Biochemist: Which surface of the target does the binder cover?

Structural biologist: The target is a Pseudomonadota protein annotated as Neuromedin U. A nanobody covers a patch of its loops, strands and a short helix, mainly through CDR3. The structures, like every shift in binding, come from computation and not experiment.

Biochemist: The target sequence is: MKRAGFTLAALLLAASWGRAALAQSESGQNDANNPLTPKITFNIHDYYVPKLTDVPDEDANQLLFRGLIPHKTFGRGQLLRFTLPLVTTPTASGHATAFGDLTLMDIIPFKSGKMELGVGPLLVAPIAGKHVTGSGKWQAGAVGLLIAPQKWGLIGSLLTYQHSFAGDDDRPETSLMTFQPLLIYNLPKGFYMRSTGTWTFDLEKAGDYIPLGLGVGKVWQVGKTTINGFVEPQYSVWTNGAGTPQWQIFVGLNFQFALAAK

The starting nanobody is: DVQLVESGGGLVQAGGSLGLSCAASGTIPKDNTMGWYRQAPGKQREMVATSDSDGITKYADSAKGRFTISRDNAKNTVYLQMNSLKPEDTAVYYCNYNLNLFHSLSLEYWGQGTQVTVSS

Computed backbone of the complex, before any changes:
Amino acid sequence: MKRAGFTLAALLLAASWGRAALAQSESGQNDANNPLTPKITFNIHDYYVPKLTDVPDEDANQLLFRGLIPHKTFGRGQLLRFTLPLVTTPTASGHATAFGDLTLMDIIPFKSGKMELGVGPLLVAPIAGKHVTGSGKWQAGAVGLLIAPQKWGLIGSLLTYQHSFAGDDDRPETSLMTFQPLLIYNLPKGFYMRSTGTWTFDLEKAGDYIPLGLGVGKVWQVGKTTINGFVEPQYSVWTNGAGTPQWQIFVGLNFQFALAAK
Amino acid sequence: DVQLVESGGGLVQAGGSLGLSCAASGTIPKDNTMGWYRQAPGKQREMVATSDSDGITKYADSAKGRFTISRDNAKNTVYLQMNSLKPEDTAVYYCNYNLNLFHSLSLEYWGQGTQVTVSS
Repeated sequence: MKRAGFTLAALLLAASWGRAALAQSESGQNDANNPLTPKITFNIHDYYVPKLTDVPDEDANQLLFRGLIPHKTFGRGQLLRFTLPLVTTPTASGHATAFGDLTLMDIIPFKSGKMELGVGPLLVAPIAGKHVTGSGKWQAGAVGLLIAPQKWGLIGSLLTYQHSFAGDDDRPETSLMTFQPLLIYNLPKGFYMRSTGTWTFDLEKAGDYIPLGLGVGKVWQVGKTTINGFVEPQYSVWTNGAGTPQWQIFVGLNFQFALAAK
Repeated sequence: DVQLVESGGGLVQAGGSLGLSCAASGTIPKDNTMGWYRQAPGKQREMVATSDSDGITKYADSAKGRFTISRDNAKNTVYLQMNSLKPEDTAVYYCNYNLNLFHSLSLEYWGQGTQVTVSS
């Protein structure tokens, strides 16, 4: 009977979920993919864009140097996250490569039940090496995170908003909102599947895209360092505006370092 | 691939007028900015005027009130009407096409330039 089958299945799932939730209190594999993990982290991330919407025969690349530095300010644990891009943009004569703008986030983590949350300010410094690789604008905004560890993996999201407030008056205003779903499905021996496409909405001009991805990764240990490598192809299932990514290949290598016991 | 074809440069006496045009051809995405830059001998290239596909314009202070940029989106062509020309306006004028990409990246094309000479 349909109701009897659902009732039995619900009880079995609830019991399994309860035991897995207790077991997950020790999970090191989820920590490798949880952006709220309070460990010093260094990331080498790459987005290769082999196809741009309505811009035929051009490609782009973003090599991201990222890190997470736990710190305590005003008696409260916080996470400083930085992102420094080294970007390659197409030009008429080939490609130009230079640093892009520096993004800083200072995240205040907290818990609500089984959910891990974070909020904080976001700042962009216009340090790009070329005008074609950056905005020329100081930007400010906010970041929000919602992370729900599961017995089978991790569900979460990261939301950002940023808007220009200073900089080069000859450059356009910048206003951007992003939403990054984080879906991690853990597999044996430190392997996992991932879907983490960053949905991007340009609030000043047409420049919106919704990438969906499906990738694989592996977490392993070298000494006290947790290493996490992955590859995630992503396809934009919806776009608005030329020059947005149609295809992206997201590749990453993350290093999480043990904190001192003191 | 975008190609820029400029025309309209030349020699003019101070106080005179000159019109420049620049047509963009090839695969032309809708959302772009076109404009004019100039470079006098021994100086850096500077913006003169720009127009986006929505008709929003910007002018350098040295061009305000004397120069008018206009745009024909159907022809992907930008025009610069230069009035009350001064010897200081003597420069090579370059057409620029700019397409914003994602994450503040941009794709940019330049024309070959056209000489404008204003005699005293």

Numbering is sequential along each chain, and each design mutates the baseline, the best nanobody so far. What do p.Pro29Thr, p.Asn98Ala and p.Ser106Thr do?

Structural biologist: Predicted affinity rises, making this the baseline. In CDR3, Thr106 keeps its backbone hydrogen bond to target Val132 and adds packing there, plausibly through its extra methyl, though the bond to target Thr89 goes. In CDR1, Thr29 still meets target Ala242, while residue 98 has no stable contact. Credit cannot be divided.

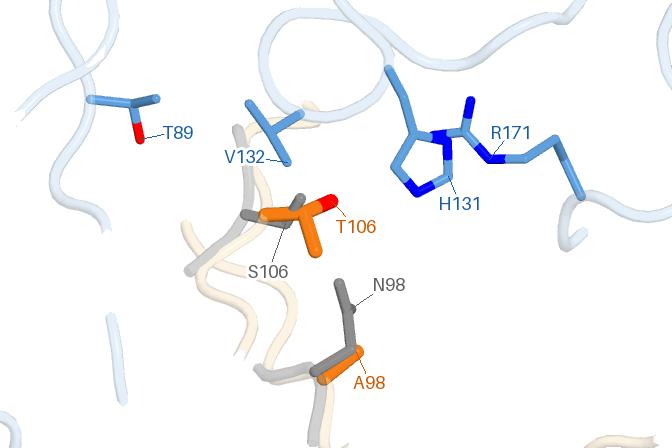
Mutations p.Ser106Thr and p.Asn98Ala with target Thr89, His131 and Val132 (old side chains gray, new orange, target blue). These views use one predicted model apiece and draw its polar contacts as dashes; the text goes by what most predictions agree on, which may be fewer bonds.

Biochemist: And p.Glu108Leu with p.Tyr109Pro?

Structural biologist: Predicted affinity falls sharply, with no reliable binding geometry. Leucine cannot make Glu108's hydrogen bond to target His131, and proline may distort the backbone where Tyr109 rests on target Ala92.

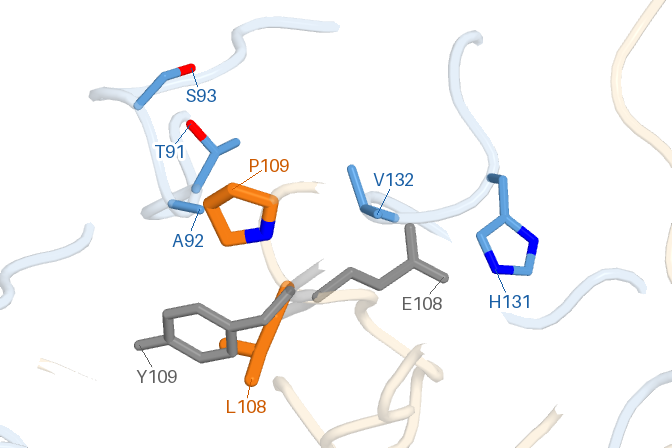
Mutations p.Glu108Leu and p.Tyr109Pro on the baseline's pose, with target Ala92 and His131.

Biochemist: What about p.Leu101Met, p.Leu105Ser and p.Thr106Phe?

Structural biologist: They are computed to be strongly unfavorable. Met101 and Phe106 add contacts, but Ser105 gives up target Val87, and the binder's His103 loses its hydrogen bond to target Tyr209. Binder Lys58 also nears target Lys137, which may repel it.

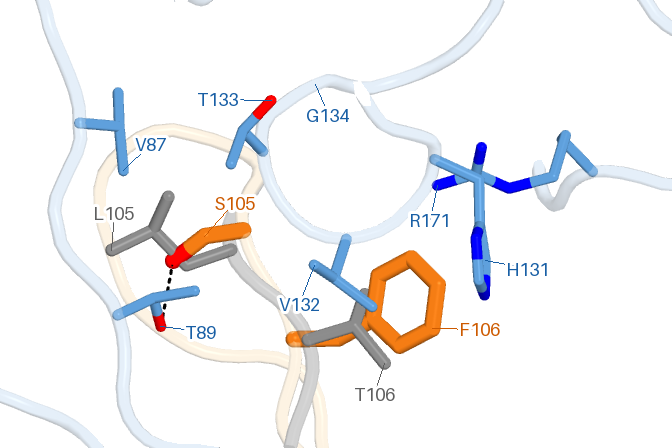
Mutations p.Thr106Phe and p.Leu105Ser with target Val87, Val132 and Arg171.

Biochemist: How do p.Leu101Ser, p.Phe102Lys and p.Ser104Asn fare?

Structural biologist: Predicted affinity falls steeply, and the nanobody's placement becomes uncertain. In the baseline, Leu101 covers target Pro90, and Phe102 sits among target Val49, Leu52, Tyr209 and Pro245. Polar replacements probably suit these greasy surfaces poorly.

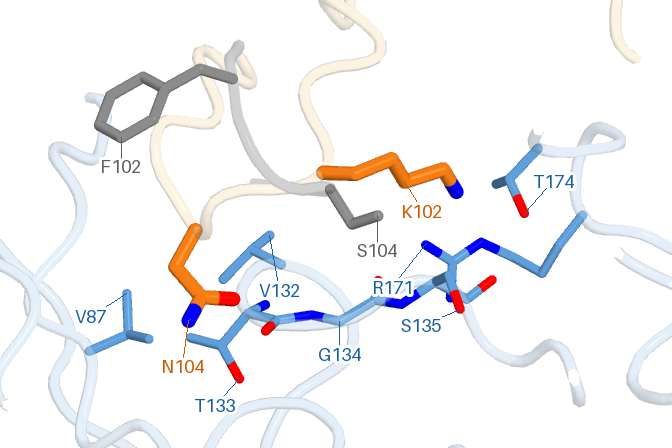
Mutations p.Phe102Lys and p.Ser104Asn on the baseline's pose, with target Gly134 and Ser135.

Biochemist: And p.Lys58Leu with p.Asn100Lys?

Structural biologist: The pair is computed to be favorable and joins the baseline. Asn100 only grazes the target, whereas Lys100 forms a salt bridge with its Asp202. In CDR2, Leu58 trades lysine's contacts with target Asp169 and Asp170 for packing against Arg171 and Pro172. Either could help.

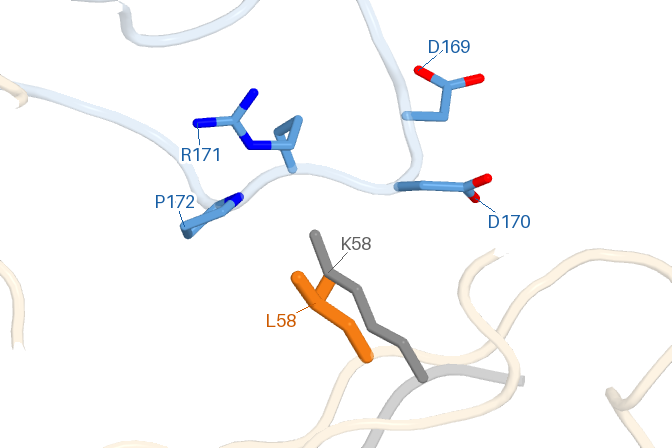
Mutation p.Lys58Leu with target Asp169, Asp170, Arg171 and Pro172.

Biochemist: What happens with p.Leu105Tyr, p.Thr106Asn and p.Leu107Asn?

Structural biologist: Predicted affinity falls a long way, leaving no trustworthy arrangement. The baseline's Leu105 lies against target Val87 and Thr89, and its Leu107 against Pro90 and Thr91. Tyrosine may crowd the first patch, while asparagine offers the second little nonpolar surface.

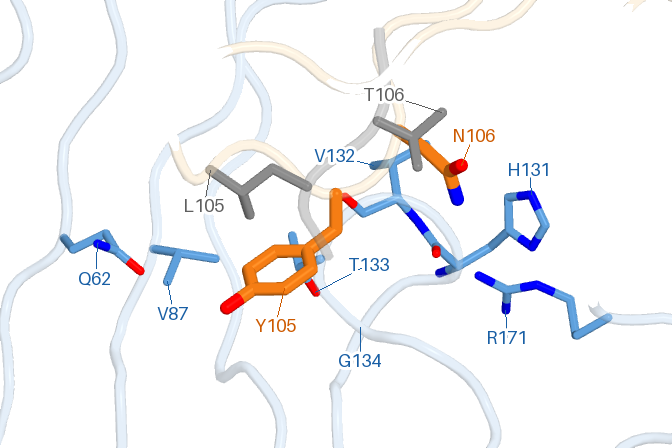
Mutations p.Leu105Tyr and p.Thr106Asn on the baseline's pose, with target Val87 and Val132.

Biochemist: Take p.Asp31Arg, p.Leu58Phe, p.Leu107Trp and p.Tyr109Met.

Structural biologist: This set is computed to be unfavorable. Trp107 adds a hydrogen bond to target Thr91's backbone, Met109 retains target Ala92, and Arg31 meets target Ala206. However, Phe58 loses target Arg171 and only skims Pro172, which may offset those gains.

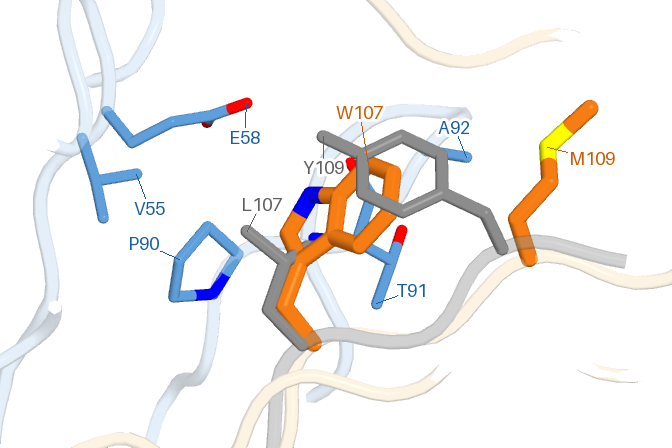
Mutations p.Leu107Trp and p.Tyr109Met with target Pro90, Thr91 and Ala92.

Biochemist: And p.Asp31Arg, p.Leu58Arg, p.Leu101Met and p.Phe102Leu?

Structural biologist: Predicted affinity falls. Met101 preserves leucine's contacts, but Leu102 reaches fewer target residues than the aromatic ring, losing Tyr209 among others. Arg58 also brings positive charge near target Lys205, a likely penalty.

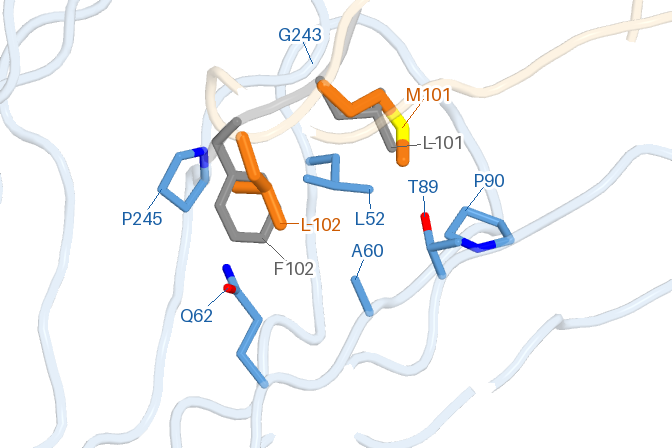
Mutations p.Phe102Leu and p.Leu101Met with target Leu52, Pro90 and Pro245.

Biochemist: What of p.Leu58His, p.Leu101Tyr, p.Phe102Tyr and p.Ser104Arg?

Structural biologist: They are computed to be highly unfavorable, with no dependable model of the complex. Extra bulk where Leu101 meets target Gly243, or where Ser104 meets target Gly134, might displace the loop, but that is conjecture.

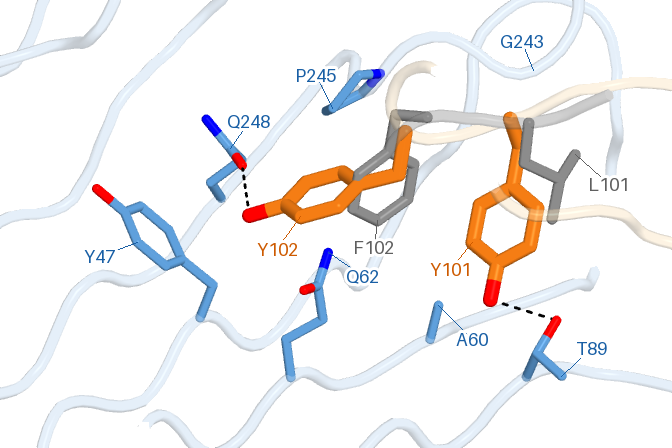
Mutations p.Phe102Tyr and p.Leu101Tyr with target Gln62, Gly243 and Pro245.

Biochemist: How about p.His103Tyr, p.Leu105Asn and p.Thr106Ile?

Structural biologist: Predicted affinity is essentially unchanged, so the baseline stays. Tyr103 loses histidine's hydrogen bond to target Tyr209, while Asn105 gains one to target Gln62, perhaps compensating. Ile106, branched like threonine, still holds target Val132.

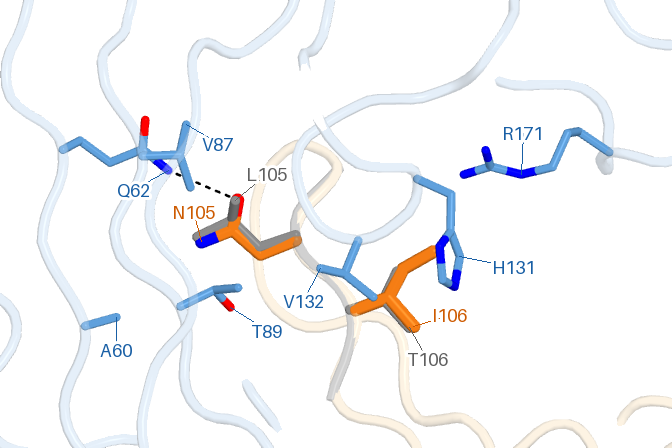
Mutations p.Leu105Asn and p.Thr106Ile with target Gln62, Thr89 and Val132.

Biochemist: And p.Leu101Glu, p.Leu105Phe and p.Tyr109Lys?

Structural biologist: Predicted affinity falls heavily, and no convincing placement emerges. Charges replace the binder's nonpolar contacts with target Pro90 and Ala92, which may be costly, and a ring may fit poorly beside target Val87.

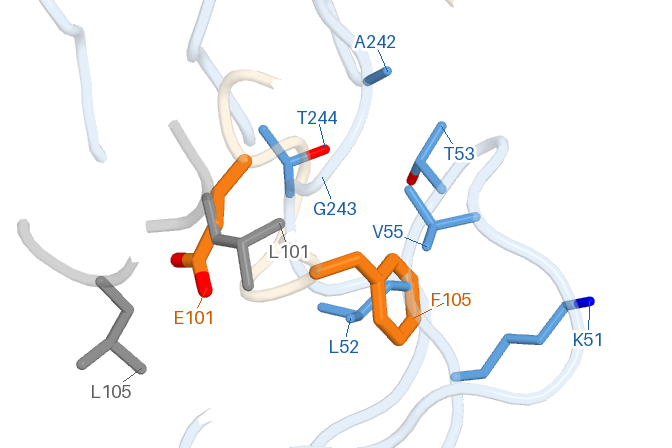
Mutations p.Leu105Phe and p.Leu101Glu on the baseline's pose, with target Leu52 and Gly243.

Biochemist: What follows from p.Thr29Lys, p.Asp31Glu, p.Leu105Val and p.Leu107Met?

Structural biologist: The combination is computed to be unfavorable. Lys29 gains a hydrogen bond to target Asp54's backbone, but Val105 loses target Thr89 and Thr133. Met107 leaves target Thr91 for Val55 and Glu58, possibly a poorer seat.

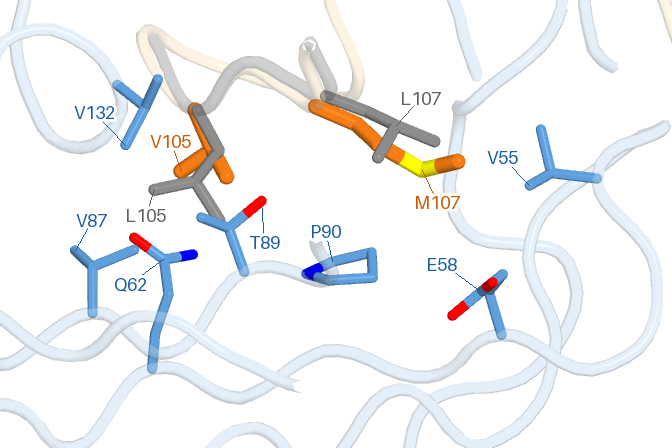
Mutations p.Leu105Val and p.Leu107Met with target Val55, Val87 and Pro90.

Biochemist: And p.Ile56Asp, p.Leu99Ile, p.His103Pro and p.Leu105Ala?

Structural biologist: Predicted affinity rises, and all four enter the baseline. Their own contacts hardly explain it: Asp56 has no lasting partner, Ile99 and Ala105 touch only lightly, and Pro103 keeps target Gln62 but loses the bond to Tyr209. Proline may stiffen a rearranged loop, since Phe102 moves from target Val49 and Leu52 toward Asp202 and Gly207. The binder's Asp31 also gains a hydrogen bond to target Ala242's backbone.

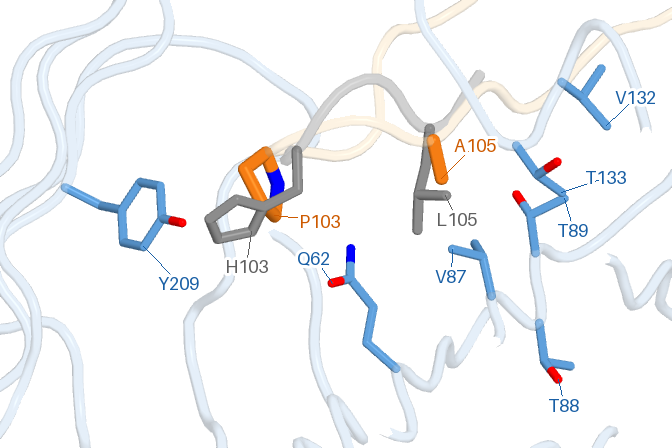
Mutations p.Leu105Ala and p.His103Pro with target Gln62, Val87 and Tyr209.

Biochemist: What about p.Pro103Trp with p.Leu107Tyr?

Structural biologist: That is computed to be unfavorable. Tyr107 gains a hydrogen bond to target Glu58, and Trp103 still meets target Gln62. But Phe102 loses target Asp202, Gly207 and its backbone bond to Gly243, suggesting the loop slips back.

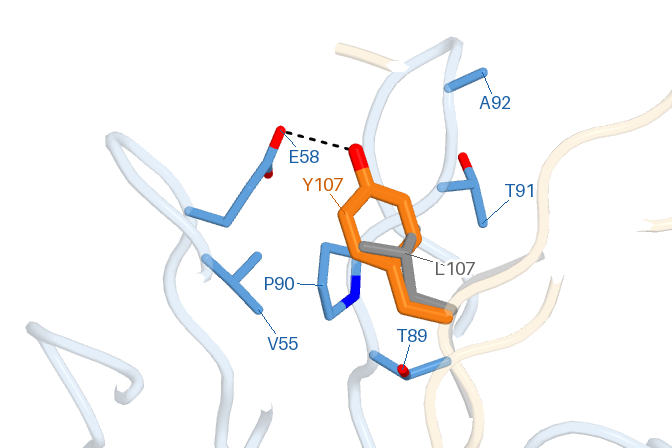
Mutation p.Leu107Tyr with target Glu58, Pro90 and Thr91.

Biochemist: And p.Ile99Tyr with p.Leu107Ile?

Structural biologist: Predicted affinity falls greatly. Tyr99 settles against target Val55, but Ile107 loses target Thr91, and the binder's Asp31 loses its hydrogen bond. These modest changes only partly explain so large a drop.

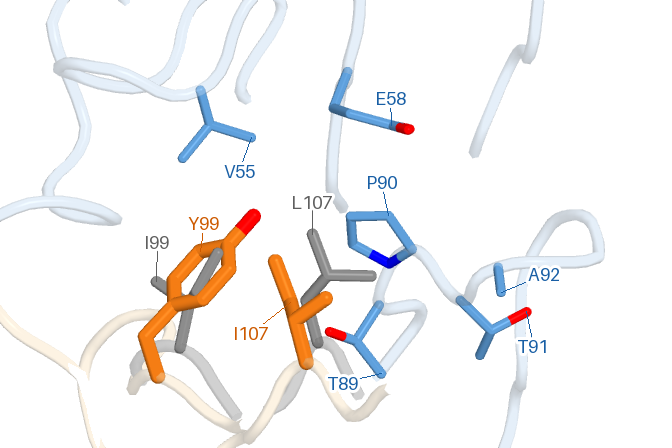
Mutations p.Leu107Ile and p.Ile99Tyr with target Val55, Pro90 and Thr91.

Biochemist: How do p.Thr29Pro, p.Asp56Ser, p.Pro103Gly and p.Ala105Val compare?

Structural biologist: They are computed to be unfavorable. Val105 packs more firmly against target Val87 and Thr89, but Gly103 lets go of target Gln62. Phe102 again loses target Asp202 and Gly207, consistent with flexible glycine failing to hold the loop's shape.

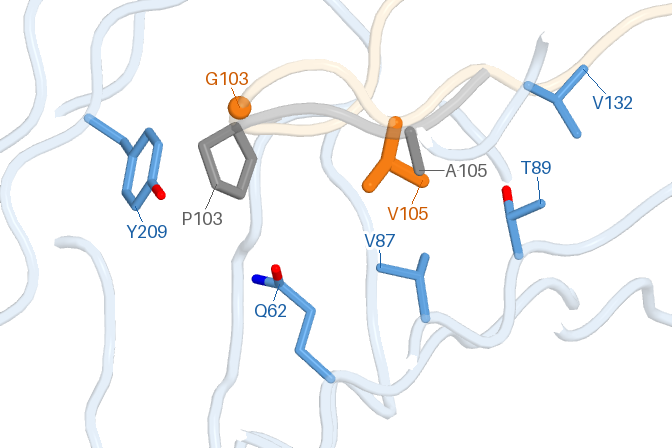
Mutations p.Ala105Val and p.Pro103Gly with target Gln62, Val87 and Thr89.

Biochemist: And p.Thr29Ser, p.Asp31Arg and p.Phe102Tyr?

Structural biologist: Predicted affinity holds about level, so the baseline stays. Tyr102 adds a hydrogen bond to target Asp202, and Ser29 one to target Asp54, while Arg31 loses aspartate's bond to target Ala242. These may roughly cancel.

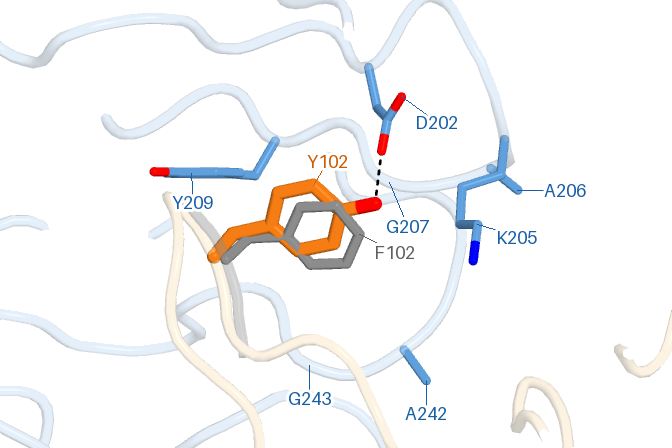
Mutation p.Phe102Tyr with target Asp202, Gly207 and Tyr209.

Biochemist: Which design is best overall?

Structural biologist: The one that adds p.Ile56Asp, p.Leu99Ile, p.His103Pro and p.Leu105Ala to the two earlier gains. Its modelled interface is confident, and its predicted affinity is far above the start.

Its sequence is: DVQLVESGGGLVQAGGSLGLSCAASGTITKDNTMGWYRQAPGKQREMVATSDSDGDTLYADSAKGRFTISRDNAKNTVYLQMNSLKPEDTAVYYCNYAIKLFPSATLEYWGQGTQVTVSS

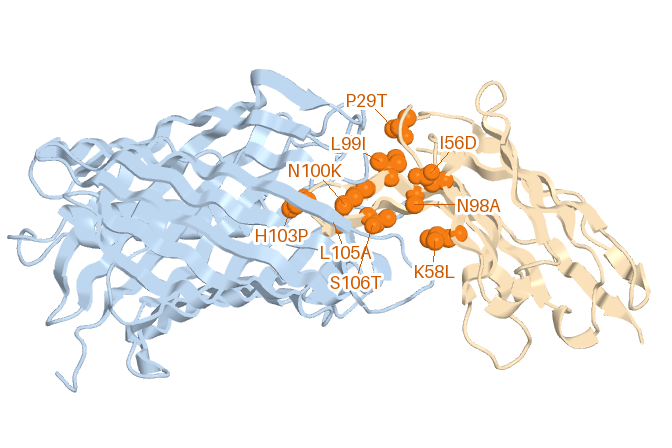
The final complex, target pale blue and binder pale orange, with changed side chains as orange spheres.

Biochemist: So what does this target want?

Structural biologist: Mutations always come in groups, so individual preferences are inferences. The predictions favor a CDR3 with leucines at 101 and 107 around target Pro90, an aromatic at 102 beside target Gly243, and lysine at 100 paired with target Asp202. They favor Pro103 together with Ala105, a small Ser104, and a branched residue at 106 whose backbone bonds to target Val132. Glu108 bonded to target His131 and Tyr109 on target Ala92 are worth keeping, as is Leu58 in CDR2 against target Pro172.

They argue against polar or charged residues at 101, lysine at 102, aromatics at 105, proline or lysine at 109, and any tested replacement of Leu107. Extra contacts alone do not ensure higher predicted affinity, especially when the rest of the loop shifts.